Target, an endonuclease from Flavobacterium (the sequence may be only one domain of it): MNHFVYILYSPTKDTYYIGETSDLENRLHWHNSGEFKSAYSKITNDWTVFFSFECQDIIQARKIEKHIKSMKSKIYLQNLSKHPEMSKKLIDRHP

Starting binder, an antibody Fv made of a VH and a VL: VH: EVQLLESGGGLVQPGGSLRLSCAASGFDLYLSATSWVRQAPGKGLEWVSAISAYRGNTYYADSVKGRFTISRDNSKNTLYLQMNSLRAEDTAVYYCAKGGDLPIILYFWGQGTLVTVSS VL: DIQMTQSPSSLSASVGDRVTITCRASQSIGYYLNWYQQKPGKAPKLLIYALKILDSGVPSRFSGSGSGTDFTLTISSLQPEDFATYYCQQGYKLPLTFGQGTKVEIK

The two are predicted to dock like this:
Amino acid sequence: MNHFVYILYSPTKDTYYIGETSDLENRLHWHNSGEFKSAYSKITNDWTVFFSFECQDIIQARKIEKHIKSMKSKIYLQNLSKHPEMSKKLIDRHP
Amino acid sequence: EVQLLESGGGLVQPGGSLRLSCAASGFDLYLSATSWVRQAPGKGLEWVSAISAYRGNTYYADSVKGRFTISRDNSKNTLYLQMNSLRAEDTAVYYCAKGGDLPIILYFWGQGTLVTVSS
Amino acid sequence: DIQMTQSPSSLSASVGDRVTITCRASQSIGYYLNWYQQKPGKAPKLLIYALKILDSGVPSRFSGSGSGTDFTLTISSLQPEDFATYYCQQGYKLPLTFGQGTKVEIK
């Protein structure tokens, strides 16, 4: 089963949330329709999907989530969004 | 050191065809979404087309659907825009732009290539 | 399609002035609002994304605010290098759409 690491941003709080999920449906919806699901945007009413990438399984997703959280750096999170190739390196380093 | 270099612009008659290229360096096109954005002389910005990371899903503005085709060659790290049935209103500077995972923020832009459609 | 309407289309200001540019979306776009700067003969450059995040190297005198349908770009103390055209852009839904631009000129 495919898992995702995702990053949410709250402009009102100027904070980031890092998590993992198997919610493939919302990501596939964007790829098929070019828009986010309204239910997803309502659930994150104060939060915006900032970045997400697919992991091989839940174990890898949780390792990468823990690593990203340990960096404690807004700049690192911003760079992950700007340079998706960094996520490839995370996947390779956390089998 | 992300760089995007557009080429292939020029003068073409209405109804003609032209293929634009965007040579990318400093990142892998396969891993990022990329877009074409155009700007008519003295006018604002208009998004034209995008191709997604990985699967390469393609998206088009209504003004170009059926006439333009976005594609990429990952082995050459080059993005293309095939433009057919060109019209005078297609006259613009064409930019390629790098997004992130999704083509919703345009982080890096090339310098553009001019397409002129005129008799 | 989501229409983005900028105001004003142009303005004249002096170095040191506080400049405010507004952008309105025809429907709610959450916080998926980006700003670009373009100087004559140059490509656009990303300035602010996700409403408030300054791109690398963008000075702190630039800030973004707003929500839903109403957004503002503020330059707290205009500098000579800030004379340019500014575009808002929604990233909520394809097709991506831009405001018509706001030209900031020296007074």

Residues are numbered sequentially along each chain, so antibody numbering schemes don't apply. The structures here are computer predictions, and so is every verdict on binding; nothing has been measured.

The modelled site joins a strand, a loop and a helix of the target. The VL covers the strand and loop side: its Tyr49 and Ile53 pack on target Phe50, while Leu51 and Lys52 sit on target Pro11. The third CDR of the VH reaches the helix side, where Tyr107 meets target Ser81 and Lys82. VL Asp55 adds a salt bridge to that same Lys82. The surface is therefore mixed, with greasy and aromatic patches beside exposed backbone and a positive charge.

Each design below is compared with the reference, meaning the best design so far.

## VH Asp101 to Asn, VL Tyr31 to Ser, VL Lys52 to Arg

Three changes come together. VH Asp101 forms a salt bridge with target Arg27 and packs on Phe51. VL Tyr31 packs on target Pro11, Thr12 and Asp46. VL Lys52 packs on Pro11 and hydrogen-bonds to its backbone. Would the binder bind better or worse after VH p.Asp101Asn, VL p.Tyr31Ser and VL p.Lys52Arg?

Result: Better, by prediction. This design becomes the reference.

The modelled pose shifts. Asn101 gives up the salt bridge but packs on Phe51 and Pro84 and hydrogen-bonds to the backbone of Ser52. Ser31 keeps only Pro11. Arg52 holds its old contacts and adds Tyr9 and Asp14, perhaps helped by its positive charge near the aspartate. The three effects can't be separated.

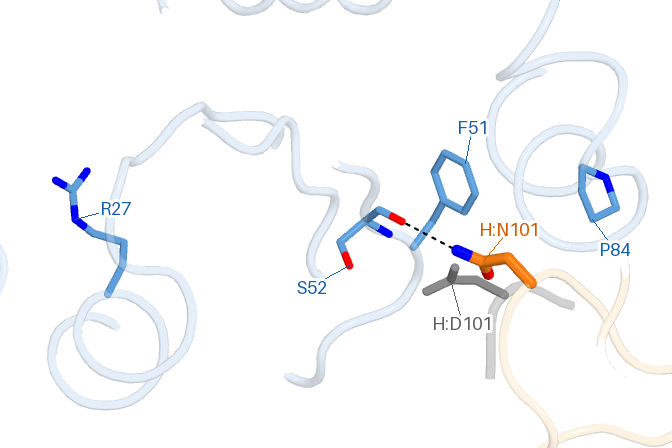
VH p.Asp101Asn near target Arg27, Phe51, Ser52 and Pro84, with the old side chain in gray, the new one in orange and target residues in blue. Only one of the repeated predictions is pictured each time, with dashes for its possible hydrogen bonds; the text goes by what most predictions agree on, which may be fewer bonds.

## VL Tyr32 to Phe

In the reference, VL Tyr32 packs on target Thr48, and its side chain hydrogen-bonds to the backbone of Val49. Phe keeps the ring and drops the hydroxyl. Would you expect VL p.Tyr32Phe to destabilise the binder–target complex?

Result: Yes, the complex is likely destabilised, and severely. The reference stays.

The model no longer places the binder with any confidence. Phe has no hydroxyl to make the bond to Val49, which probably matters here.

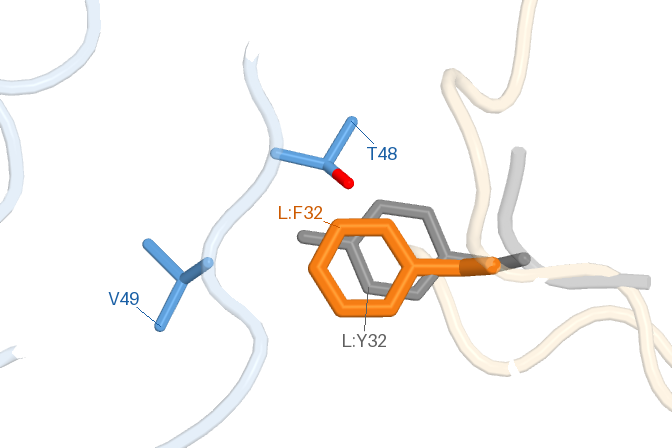
VL p.Tyr32Phe near target Thr48 and Val49.

## VH Asn101 to Ser, VL Tyr49 to His, VL Arg52 to Ile

VH Asn101 has the Phe51, Pro84 and Ser52 contacts described above. VL Tyr49 packs on target Phe50, and VL Arg52 touches Tyr9, Pro11 and Asp14. Would you expect VH p.Asn101Ser, VL p.Tyr49His and VL p.Arg52Ile to help this binder engage the target?

Result: No, they should hinder engagement a great deal. The reference stays.

No reliable pose survives. Ile52 lacks the positive charge that Arg52 holds near Asp14, which may contribute, but this design can't say which change does the damage.

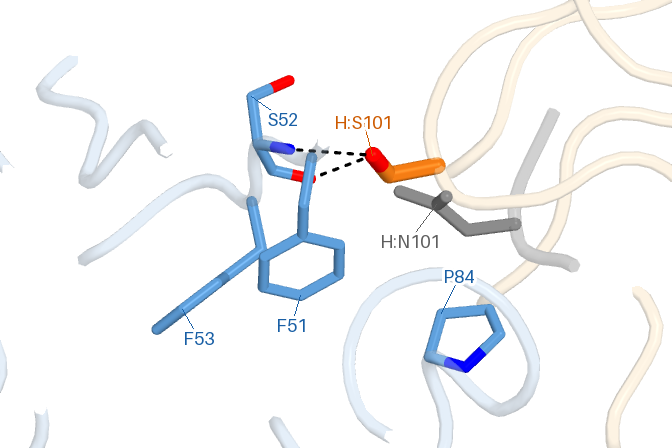
VH p.Asn101Ser near target Phe51, Ser52, Phe53 and Pro84.

## VH Lys98 to Glu, VL Tyr49 to His, VL Ile53 to Asn

VH Lys98 hydrogen-bonds through its side chain to the backbone of target Lys82. VL Tyr49 again packs on Phe50, and VL Ile53 packs on Tyr9, Phe50 and Gln78. Predict the direction in which VH p.Lys98Glu, VL p.Tyr49His and VL p.Ile53Asn shift affinity for the target.

Result: Downward; affinity likely drops sharply. The reference stays.

The predicted placement falls apart. Asn is more polar than Ile and probably suits the aromatic patch less well, though the three changes remain entangled.

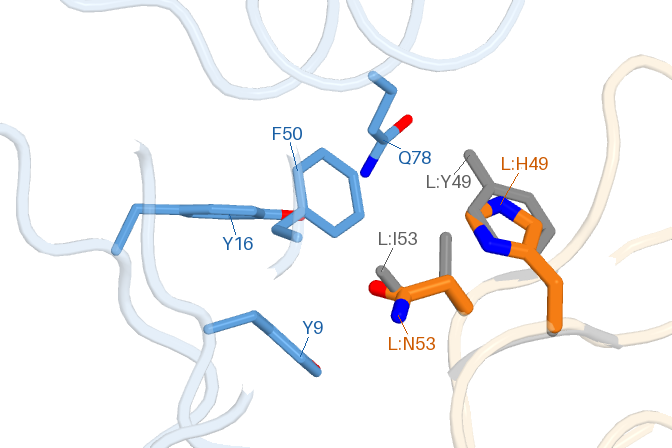
VL p.Ile53Asn and p.Tyr49His laid onto the earlier design's pose, near target Tyr9, Tyr16, Phe50 and Gln78.

## VH Tyr107 to Ile

VH Tyr107 hydrogen-bonds to target Ser81 and packs on Ser81 and Lys82. Ile is hydrophobic but not aromatic. Would the binder bind better or worse after VH p.Tyr107Ile?

Result: Much worse, the prediction suggests. The reference stays.

The model loses its grip on the pose. An Ile side chain can't hydrogen-bond to Ser81, so hydrophobicity alone seems a poor substitute for Tyr.

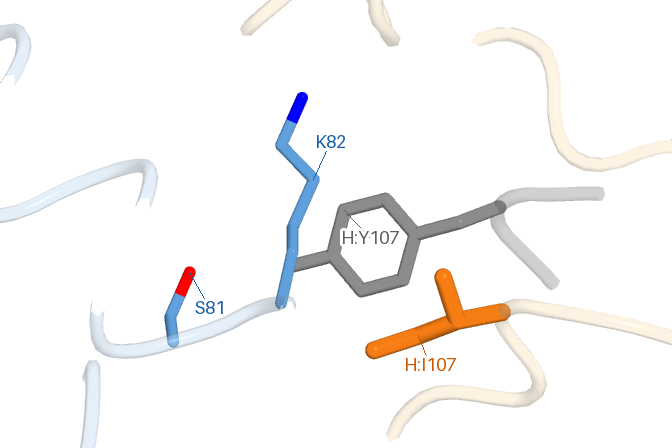
VH p.Tyr107Ile near target Ser81 and Lys82.

## VL Tyr49 to Asp

VL Tyr49 belongs to the framework, yet it packs on target Phe50. Here it changes alone. Would you expect VL p.Tyr49Asp to destabilise the binder–target complex?

Result: Yes, the complex is likely destabilised, again by a wide margin. The reference stays.

No dependable pose is predicted. A small, negatively charged side chain is probably a poor partner for Phe50.

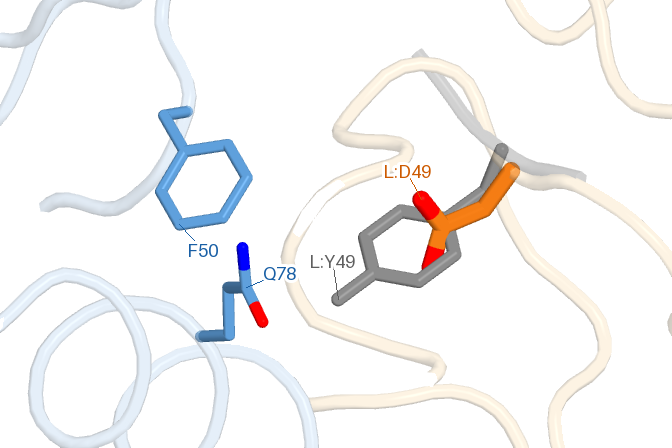
VL p.Tyr49Asp laid onto the earlier design's pose, near target Phe50 and Gln78.

## VH Gly100 to Glu

VH Gly100 has no side chain and only grazes target Ser81 and Pro84. Glu brings length and a negative charge. Would you expect VH p.Gly100Glu to help this binder engage the target?

Result: No, it should hinder engagement strongly. The reference stays.

Confidence in the pose is lost. Glu's size or its charge may be at fault, and the contacts don't distinguish the two.

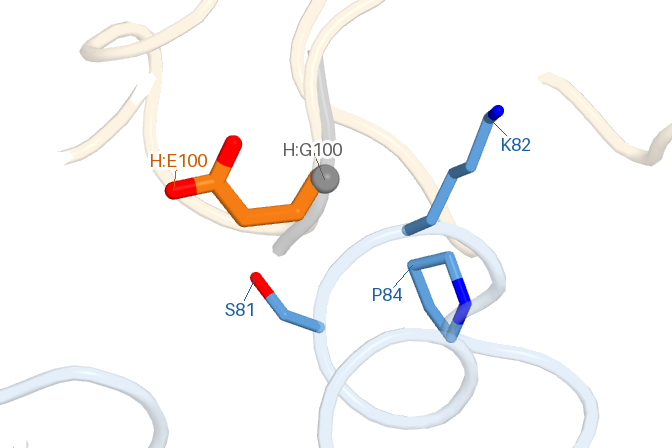
VH p.Gly100Glu laid onto the earlier design's pose, near target Ser81, Lys82 and Pro84.

## VH Gly100 to Asn

This is the same glycine, now given a shorter, uncharged polar side chain. Predict the direction in which VH p.Gly100Asn shifts affinity for the target.

Result: Upward; affinity likely rises. Asn100 joins the reference.

Asn100 packs on Phe51, Ser81 and Pro84 and hydrogen-bonds to both the side chain and the backbone of Ser81. VH Tyr107 no longer packs on Ser81 but keeps its hydrogen bond there. A compact polar side chain appears to suit this spot.

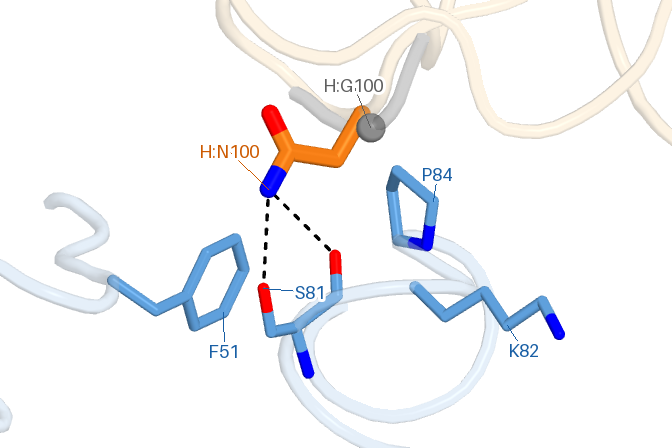
VH p.Gly100Asn near target Phe51, Ser81, Lys82 and Pro84.

## VH Ile104 to Arg

VH Ile104 packs on target Trp30 in the starting design, but in the reference it has no lasting contact with the target. Would the binder bind better or worse after VH p.Ile104Arg?

Result: Better, according to the model. Arg104 joins the reference.

Arg104 has no steady target contact either, so the contacts don't explain the gain.

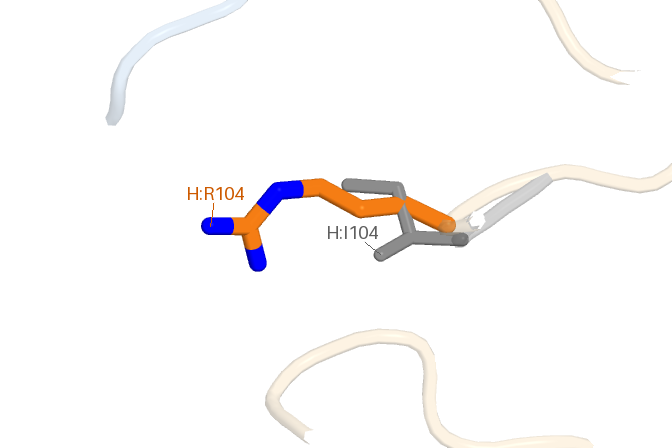
VH p.Ile104Arg, with no target residue close enough to be drawn.

## VH Asp28 to Asn

VH Asp28 hydrogen-bonds to target Glu85 through its own backbone. Asn is similar in size but uncharged. Would you expect VH p.Asp28Asn to destabilise the binder–target complex?

Result: No, complex stability likely stays about the same. The change isn't carried forward.

Asn28 keeps the backbone hydrogen bond. That contact doesn't rely on the side chain, which probably explains the small effect.

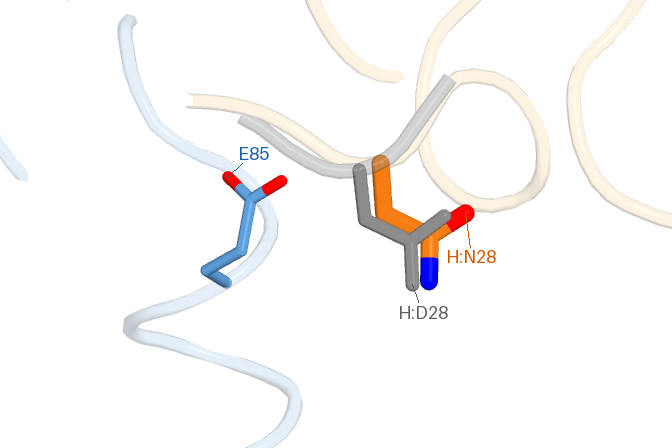
VH p.Asp28Asn near target Glu85.

## VH Asn101 to Met

VH Asn101 now packs on target Phe51, and its side chain hydrogen-bonds to the backbone of Ser52. Met is longer and hydrophobic. Would you expect VH p.Asn101Met to help this binder engage the target?

Result: No, it should hinder engagement. The reference stays.

Met101 packs on Phe51 and Pro84, but the bond to Ser52 is gone. The extra packing apparently doesn't make up for the lost polar contact.

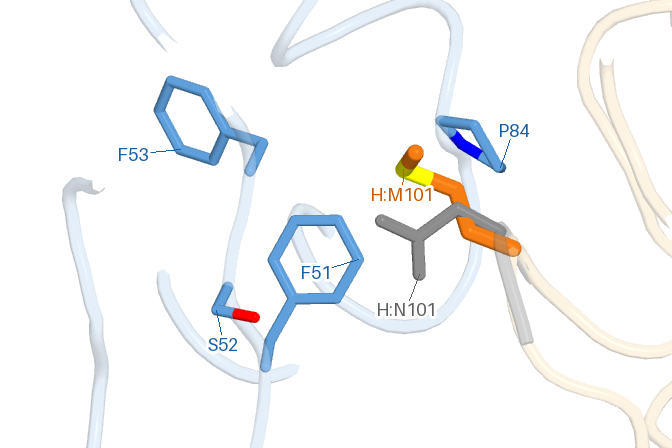
VH p.Asn101Met near target Phe51, Ser52, Phe53 and Pro84.

## VH Asp28 to Lys, VH Leu31 to Tyr, VL Tyr32 to Met

VH Asp28 makes its backbone bond to target Glu85, and VH Leu31 packs on Glu85 and Lys88. VL Tyr32 holds Thr48 and the backbone of Val49. Predict the direction in which VH p.Asp28Lys, VH p.Leu31Tyr and VL p.Tyr32Met shift affinity for the target.

Result: Downward; affinity likely drops. The reference stays.

Both VH positions keep their listed contacts. Met32 has no steady target contact, and VL Ala50 stops packing on Tyr9. Losing the Tyr32 hydrogen bond is a likely factor, in line with the Phe design, but the changes weren't separated.

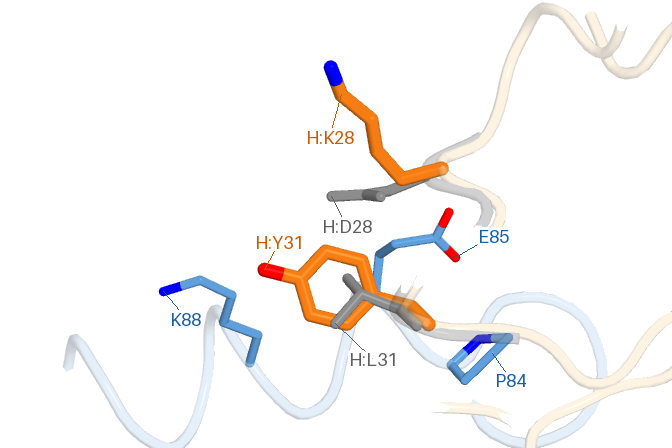
VH p.Leu31Tyr and p.Asp28Lys near target Pro84, Glu85 and Lys88.

## VH Phe27 to Val

VH Phe27 lies at the edge of the interface, only just reaching target Glu85. Would the binder bind better or worse after VH p.Phe27Val?

Result: Neither; predicted binding should be similar. The change isn't carried forward.

Val27 touches Glu85 just as lightly. Elsewhere, VH Leu31 gains packing on Pro84 while VH Lys98 loses its hydrogen bond to the backbone of Lys82. With so little contact at position 27, a small effect is unsurprising.

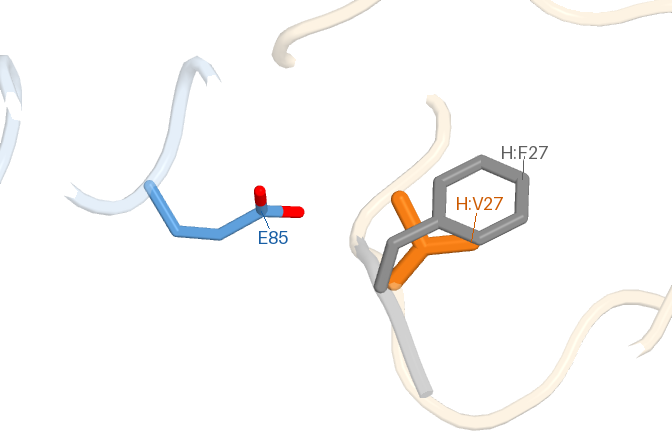
VH p.Phe27Val near target Glu85.

## VH Phe27 to Gln, VL Ile53 to Phe, VL Ser56 to Arg

VH Phe27 is the same peripheral residue. VL Ile53 packs on target Tyr9, Phe50 and Gln78, and VL Ser56 is only in slight contact with Lys82. Would you expect VH p.Phe27Gln, VL p.Ile53Phe and VL p.Ser56Arg to destabilise the binder–target complex?

Result: Yes, the complex is likely destabilised, and heavily. The reference stays.

The pose can't be predicted with confidence. Arg56 would bring a positive charge towards Lys82, a plausible source of repulsion, but any of the three could be responsible.

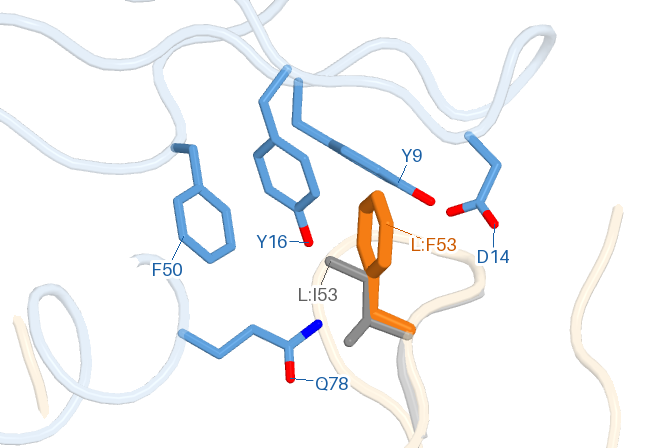
VL p.Ile53Phe laid onto the earlier design's pose, near target Tyr9, Asp14, Tyr16, Phe50 and Gln78.

## VH Tyr107 to Asp, VL Leu51 to Asn, VL Asp55 to Arg

VH Tyr107 hydrogen-bonds to target Ser81 and packs on Lys82. VL Leu51 packs on Pro11, and VL Asp55 forms its salt bridge with Lys82. Would you expect VH p.Tyr107Asp, VL p.Leu51Asn and VL p.Asp55Arg to help this binder engage the target?

Result: No, they should hinder engagement badly. The reference stays.

Again the model settles on no trustworthy pose. Arg55 would set like charges against each other at Lys82, a likely problem, though its share of the loss is unknown.

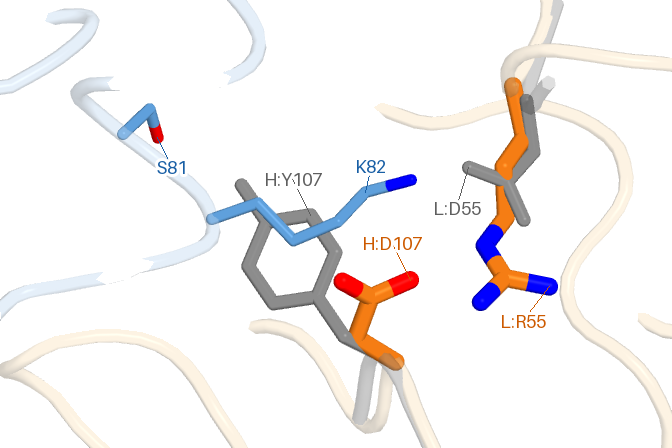
VH p.Tyr107Asp and VL p.Asp55Arg laid onto the earlier design's pose, near target Ser81 and Lys82.

## VH Asn100 to Phe, VL Ser31 to Tyr, VL Tyr32 to Leu

VH Asn100 packs on target Phe51, Ser81 and Pro84 and makes two hydrogen bonds to Ser81. VL Ser31 packs on Pro11 and hydrogen-bonds to Thr48. VL Tyr32 holds Thr48 and Val49. Predict the direction in which VH p.Asn100Phe, VL p.Ser31Tyr and VL p.Tyr32Leu shift affinity for the target.

Result: Downward; affinity likely falls a long way. The reference stays.

No firm pose remains. The side chains of Phe100 and Leu32 can't form the hydrogen bonds of the residues they replace, which probably hurts, but the blame can't be divided.

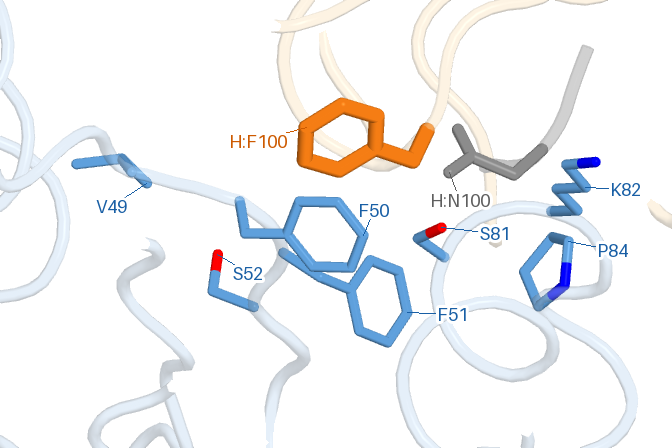
VH p.Asn100Phe near target Val49, Phe50, Phe51, Ser52, Ser81, Lys82 and Pro84.

## VH Asn101 to Val

VH Asn101 still packs on target Phe51 and hydrogen-bonds to the backbone of Ser52. Val is compact and hydrophobic. Would the binder bind better or worse after VH p.Asn101Val?

Result: Worse, as modelled. The reference stays.

Val101 packs on Pro84 but loses both Phe51 and the bond to Ser52, and neighbouring Asn100 loses its packing on Phe51. As with Met, a hydrophobic side chain seems unable to replace the polar contact.

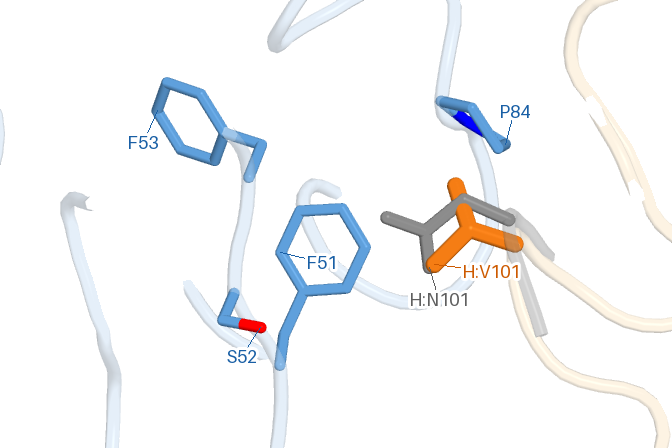
VH p.Asn101Val near target Phe51, Ser52, Phe53 and Pro84.

## The final design

The best design overall carries VH p.Gly100Asn, p.Asp101Asn and p.Ile104Arg with VL p.Tyr31Ser and p.Lys52Arg. It is predicted to bind far better than the start, with a confidently modelled interface.

Final binder, VH and VL: VH: EVQLLESGGGLVQPGGSLRLSCAASGFDLYLSATSWVRQAPGKGLEWVSAISAYRGNTYYADSVKGRFTISRDNSKNTLYLQMNSLRAEDTAVYYCAKGNNLPRILYFWGQGTLVTVSS VL: DIQMTQSPSSLSASVGDRVTITCRASQSIGSYLNWYQQKPGKAPKLLIYALRILDSGVPSRFSGSGSGTDFTLTISSLQPEDFATYYCQQGYKLPLTFGQGTKVEIK

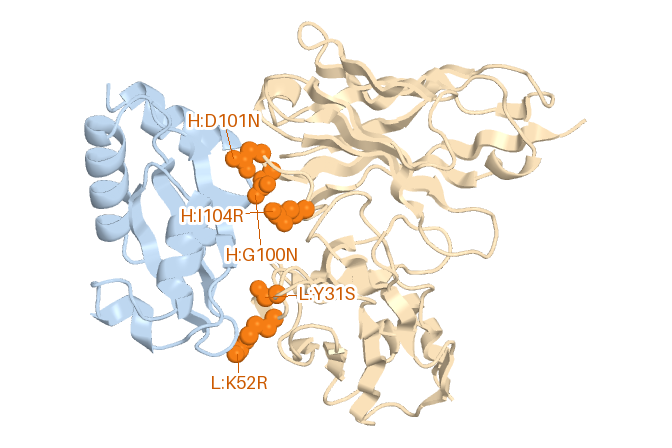
The whole final complex, with the target in pale blue, the binder in pale orange and the side chains that differ from the start as orange spheres.

## What this target wants from a binder

The predictions favor small polar side chains at the tip of the third VH CDR. Asn at 100 suits Ser81, where Glu fares much worse. Asn at 101 reaches the backbone of Ser52, and Met and Val both fall short there. VH 107 calls for Tyr, which combines a hydrogen bond to Ser81 with packing on Lys82; Ile alone costs a great deal.

On the VL, Tyr32 needs its hydroxyl as well as its ring, and Tyr49 should stay aromatic against Phe50, certainly not become Asp. Less certain, because the evidence comes only from combined changes, is the advice to keep Ile53 on the aromatic patch, Leu51 on Pro11, Arg52 near Asp14 and Asp55 opposite Lys82. It also seems prudent to avoid adding positive charge beside Lys82.

The edge is more forgiving: VH 28 tolerates Asn, and VH 27 tolerates Val. Arg at VH 104 is favored too, for reasons the contacts don't reveal.